# Tuning a nanobody against SUMO2

The starting design was a 123-residue nanobody (VHH), modelled with its CDR3 lying along a strand of small ubiquitin-related modifier 2 (SUMO2) and reaching across to a helix.

Target sequence: MADEKPKEGVKTENNDHINLKVAGQDGSVVQFKIKRHTPLSKLMKAYCERQGLSMRQIRFRFDGQPINETDTPAQLEMEDEDTIDVFQQQTGGVY

Starting nanobody: EVQLVESGGGLVKPGGSLRLSCAASGRTLSDYITAWFRQAPGKEREFVSAIVDDGSTYYADSVKGRFTISRDNAKNSLYLQMNSLRAEDTAVYYCAASDVWIPDGTYVDFDYWGQGTLVTVSS

Each chain is numbered sequentially, without an antibody scheme. All structures and binding effects described here were computed, and none was measured.

The binder's Asp99 and Trp101 formed backbone hydrogen bonds with target Lys35 and Lys33, while its Val100 and Ile102 rested against target Phe32. Around this hydrophobic centre, CDR3 aspartates paired with the target helix's Lys42 and Arg50. CDR1 and CDR2 covered target His17 and Lys33. This was the first working design, to be replaced only by a better predicted binder.

## 1. W101F + Y107P

The W101F + Y107P variant was predicted to bind worse than the start. Binder Trp101 had lain against target Lys33, and binder Tyr107 against target Ala46. The variant could not be placed reliably, so its contacts are unknown. Proline restricts the backbone and may have distorted CDR3, but neither mutation was tested alone.

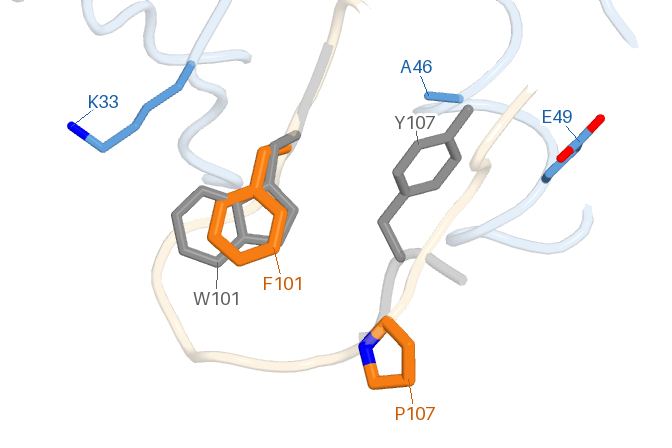
W101F + Y107P, with old side chains in gray, new ones in orange, and target Lys33, Ala46 and Glu49 in blue. Throughout, dashed lines are the polar contacts of just the one model drawn; only those that persist from model to model count as bonds in the text.

## 2. V100L + P103L + Y107E

Combining V100L + P103L + Y107E gave a poorer predicted binder. The binder's Leu100 reached target Leu43, and its Leu103 gained a backbone hydrogen bond with target Gln31. Its Glu107, however, made no lasting contact. Losing the tyrosine's packing against target Ala46 may have outweighed both gains.

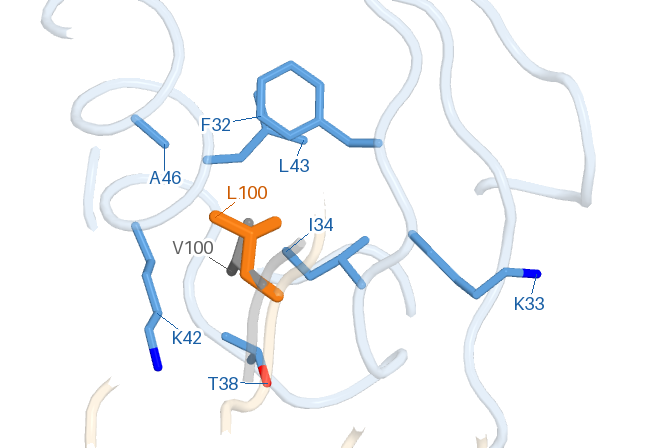
V100L among target Phe32, Ile34, Lys42 and Leu43.

## 3. I102D + Y107F + D109T

With I102D + Y107F + D109T, the nanobody was predicted to bind far worse. No dependable pose emerged. D109T removed a negative charge near target Glu49, and Y107F kept the ring that had met target Ala46. I102D is the likeliest culprit, since it put a charge where isoleucine had touched the nonpolar Val30 and Phe32 of the target.

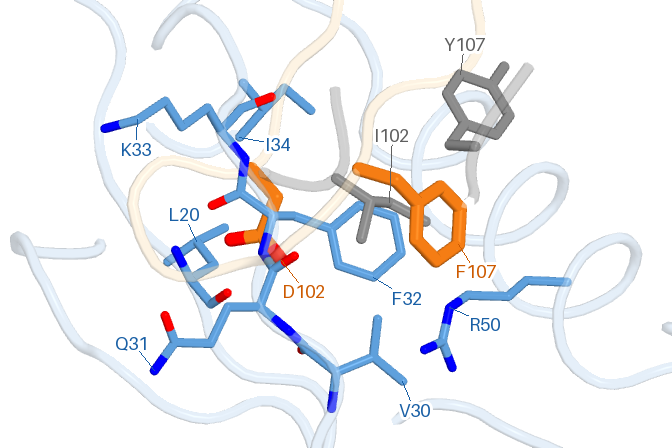
I102D + Y107F laid onto the earlier pose, near target Val30, Phe32 and Arg50.

## 4. V100L + P103R + Y107E

V100L + P103R + Y107E was a poorer predicted binder. The binder's Leu100 again reached target Leu43, and its Arg103 hydrogen-bonded to target Gln31. But binder Glu107 left target Ala46 uncovered, and binder Ile102 lost target Val30. The new polar contacts apparently could not make up for that packing.

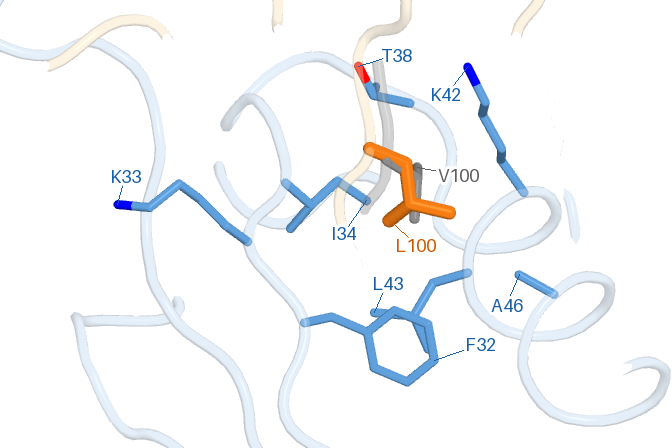
V100L with target Phe32, Ile34, Leu43 and Ala46.

## 5. I33V + V100L + Y107E

The nanobody carrying I33V + V100L + Y107E was predicted to bind far worse. Its placement was too uncertain to read contacts from. Shortening binder Ile33, which had rested on target His17 and Lys33, may have compounded the loss of the CDR3 tyrosine.

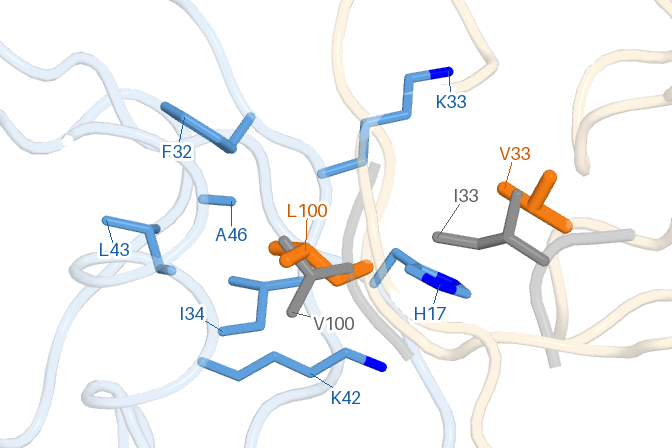
I33V + V100L near target His17, Phe32, Lys33 and Leu43.

## 6. D31Y + V100L

D31Y + V100L was predicted to bind better and became the working design. Binder Asp31 had only grazed target Lys35, whereas its replacement formed a hydrogen bond to it through the backbone. Binder Leu100 kept valine's contacts with target Phe32, Ile34 and Lys42 and added Leu43, although binder Ile102 slipped off target Arg50.

Leucine's extra carbon plausibly filled the space between strand and helix more fully. The credit cannot be divided between the two mutations, but V100L evidently had not doomed the earlier variants, all of which paired it with Y107E.

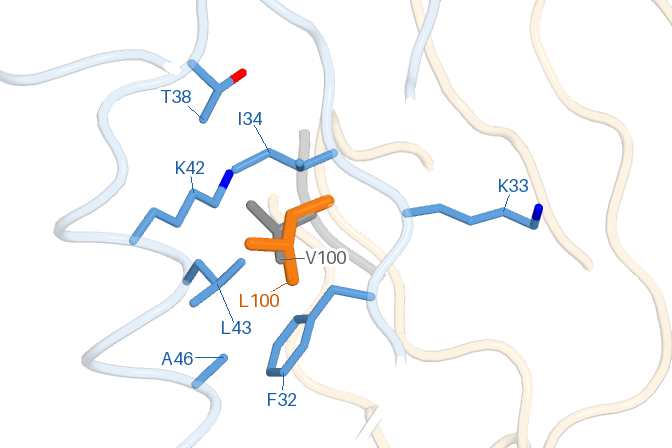
V100L beside target Phe32, Ile34, Lys42 and Leu43.

## 7. V52A + W101F + P103D

Adding V52A + W101F + P103D made a poorer predicted binder than the new working design. Binder Ala52 no longer reached target His17, and binder Phe101 kept its backbone bond to target Lys33 but lost the packing. There were gains, including a backbone bond from binder Asp103 to target Gln31. Still, aspartate lacked proline's contact with target Phe32, so reduced nonpolar coverage may explain the result.

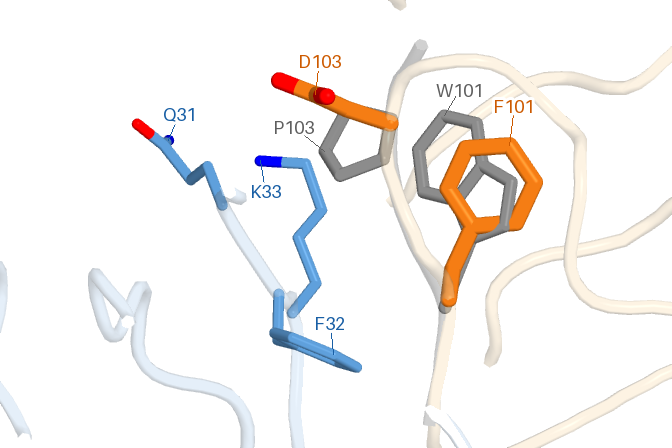
W101F + P103D along target Gln31, Phe32 and Lys33.

## 8. S30G + W101F + V108Y

S30G + W101F + V108Y yielded a better predicted binder, and all three mutations were carried forward. Here binder Phe101 preserved both the backbone bond and the packing with target Lys33. The binder's Gly30 only brushed target Lys35, and its Tyr108 had no persistent partner. Binder Pro103 picked up target Gln31, while binder Ile102 lost target Val30. These small shifts do not explain the improvement.

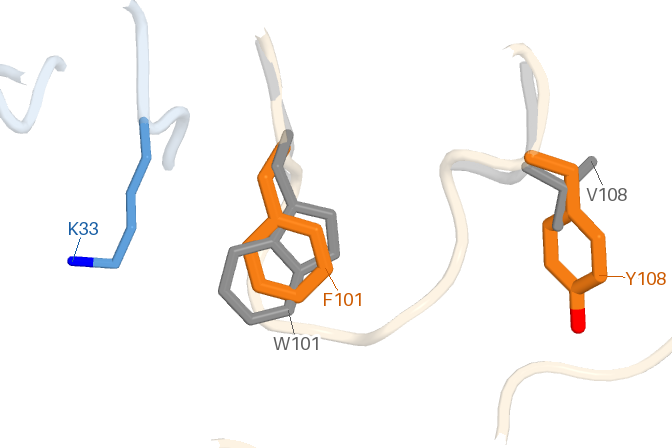
W101F + V108Y, shown with target Lys33.

## 9. Y31F + F101L

After Y31F + F101L, the design was predicted to bind far worse. The old residues had made backbone hydrogen bonds to target Lys35 and Lys33, and the variant gave no trustworthy pose. Such bonds need no particular side chain, so the lost hydroxyl or aromatic ring may have helped position the loops.

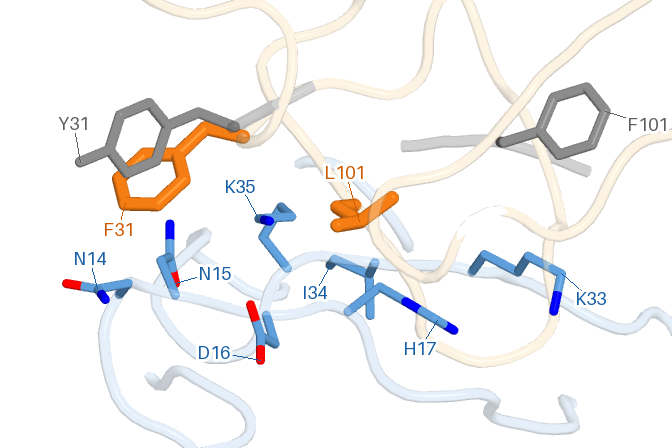
Y31F + F101L superimposed on the earlier pose, near target His17, Lys33 and Lys35.

## 10. G30S + V52S + P103L

The G30S + V52S + P103L variant was predicted to bind better and became the working design, restoring the binder's original Ser30. Binder Leu103 lay against target Gln31, Phe32 and Lys33 and formed a backbone hydrogen bond with that glutamine. Unlike proline, leucine has a backbone NH to offer a neighbouring strand.

Binder Ser52 gave up valine's contact with target His17, and binder Phe101 stopped packing against target Lys33. Meanwhile, the binder's Asp54 gained a salt bridge to that lysine, and its Asp99 a backbone bond to that histidine. Longer strand pairing is an attractive explanation, though CDR2 may also have contributed.

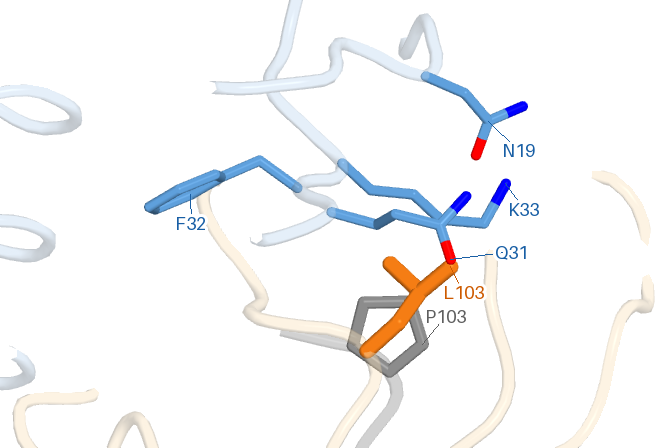
P103L with target Asn19, Gln31, Phe32 and Lys33.

## 11. D99T + L100W + L103R

D99T + L100W + L103R produced a far poorer predicted binder. The binder's Thr99 still bonded to target Lys35 and Thr38 but could not form the salt bridge with target Lys42. Binder Trp100 touched target Ala46 instead of Leu43, perhaps being too bulky for leucine's niche. New contacts from binder Arg103 to target Asn19 and Gln31 apparently did not compensate.

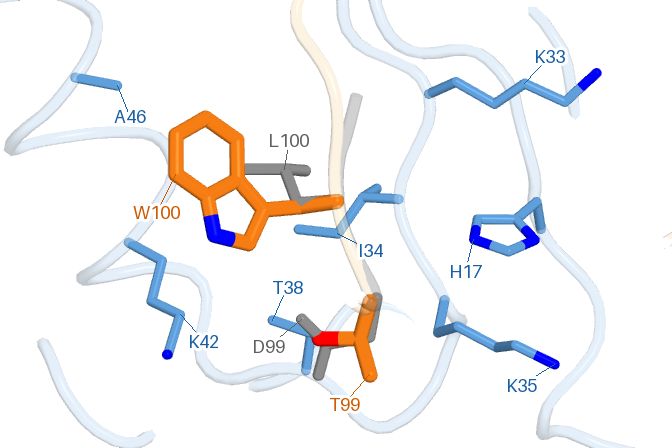
D99T + L100W near target Lys35, Thr38, Lys42 and Ala46, with the old binder laid onto the new pose.

## 12. S52R + Y58D

The CDR2 pair S52R + Y58D was predicted to bind far worse. Both original residues had rested against target Lys33, and no reliable pose was found without them. Arginine may have crowded and repelled the lysine, while aspartate removed an aromatic surface suited to its hydrocarbon stem.

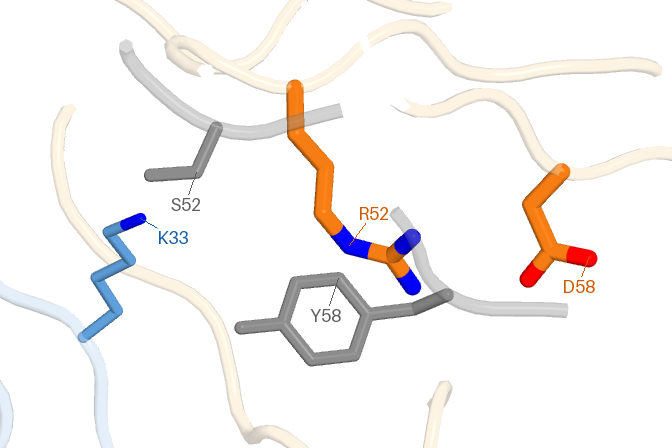
S52R + Y58D around target Lys33.

## 13. Y31E + S98Y + L103W

Introducing Y31E + S98Y + L103W left a much poorer predicted binder. With the pose unresolved, the reasons are tentative. Y31E removed a residue that packed against target Lys35. The other two mutations added large rings near target His17 and Phe32, where there may have been too little room.

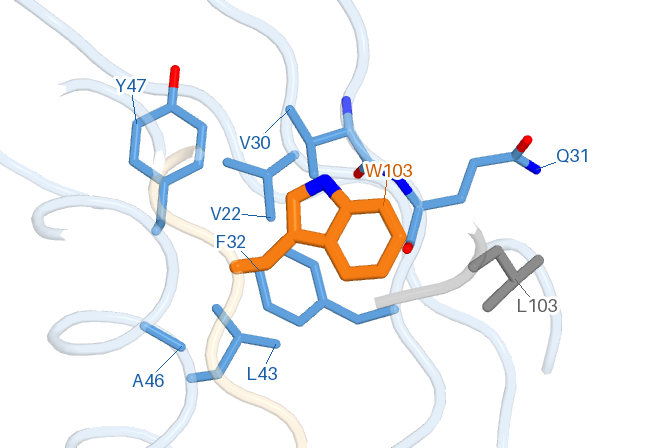
L103W laid onto the earlier pose, with target Val30, Gln31, Phe32 and Tyr47.

## 14. D53K + I102Y + L103F

D53K + I102Y + L103F was predicted to bind much worse, and its position on the target was uncertain. Binder Asp53 had sat near the like-charged target Asp16, but it had also hydrogen-bonded to target His17. Reversing its charge may have sacrificed those bonds, and two new aromatics may have crowded target Phe32.

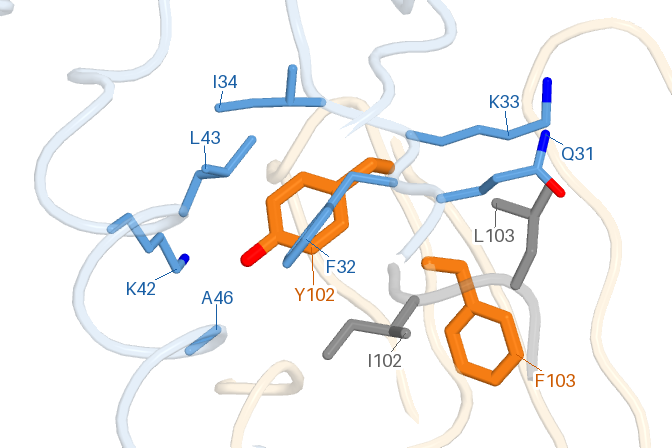
I102Y + L103F placed on the earlier pose, near target Gln31, Phe32 and Lys33.

## 15. D99S + L103Q

With D99S + L103Q, the result was a far poorer predicted binder. Binder Ser99 kept its bonds to target Lys35 and Thr38 but lost target Lys42 and His17. Binder Gln103 gained a hydrogen bond to target Asn19 while giving up target Phe32 and Lys33. As in variant 11, a large drop accompanied the missing salt bridge, though both variants also replaced binder Leu103.

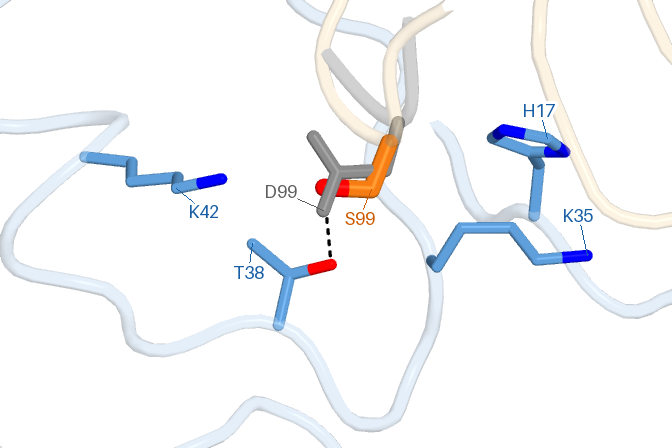
D99S among target His17, Lys35, Thr38 and Lys42.

## 16. L103R + T106S

The L103R + T106S variant was predicted to bind worse. Binder Arg103 retained leucine's contacts, added a hydrogen bond to target Gln31 and formed a salt bridge with target Glu81. Binder Ser106 still hydrogen-bonded to target Arg50 but no longer packed against it, and binder Asp109 came close to the like-charged target Glu49. Exposed salt bridges often contribute little, so these costs may have dominated.

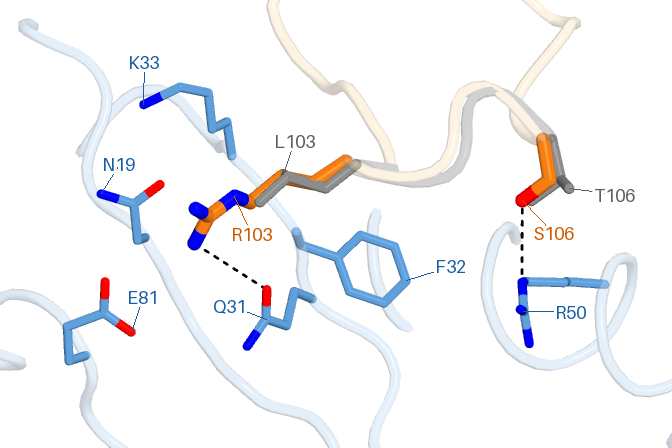
L103R + T106S with target Gln31, Phe32, Arg50 and Glu81.

## The resulting design

Variant 10 was the best overall and was predicted to bind far better than the start. It carried D31Y + V52S + V100L + W101F + P103L + V108Y, and its interface was modelled with confidence.

Final nanobody: EVQLVESGGGLVKPGGSLRLSCAASGRTLSYYITAWFRQAPGKEREFVSAISDDGSTYYADSVKGRFTISRDNAKNSLYLQMNSLRAEDTAVYYCAASDLFILDGTYYDFDYWGQGTLVTVSS

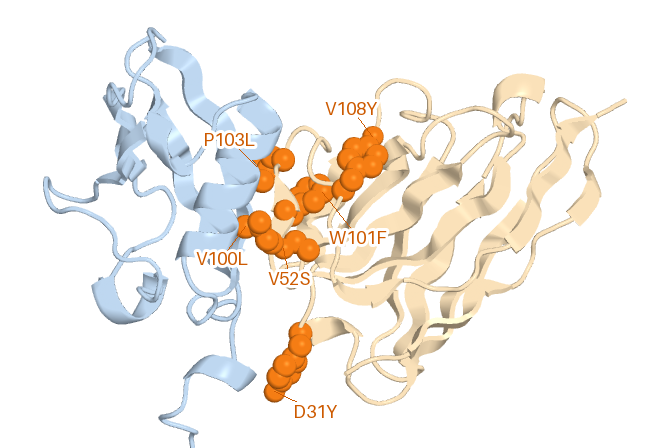
The final complex, with the target pale blue, the binder pale orange and side chains that differ from the start as orange spheres.

## What SUMO2 wants from a binder

Mutations always came in groups, so single-position preferences are inferences. The predictions favored a CDR3 whose positions 99, 101 and 103 paired through the backbone with target Lys35, Lys33 and Gln31. They favored medium-sized hydrophobic side chains (binder Leu100, Ile102 and Leu103) around target Phe32, and acidic ones facing the helix: binder Asp99 and Asp111 for target Lys42, and binder Asp104 for target Arg50.

Support came from the binder's Tyr31 on target Lys35, its Tyr107 on target Ala46, an aromatic ring at its position 101, and its Ile33, Asp53, Asp54 and Tyr58 around target His17 and Lys33.

On the binder, the predictions argued against neutralizing Asp99, placing acids at 102 or 107, putting large rings at 100, 102 or 103, and adding positive charge at 52 or 53. Extra polar contacts at 103 never accompanied better predicted binding.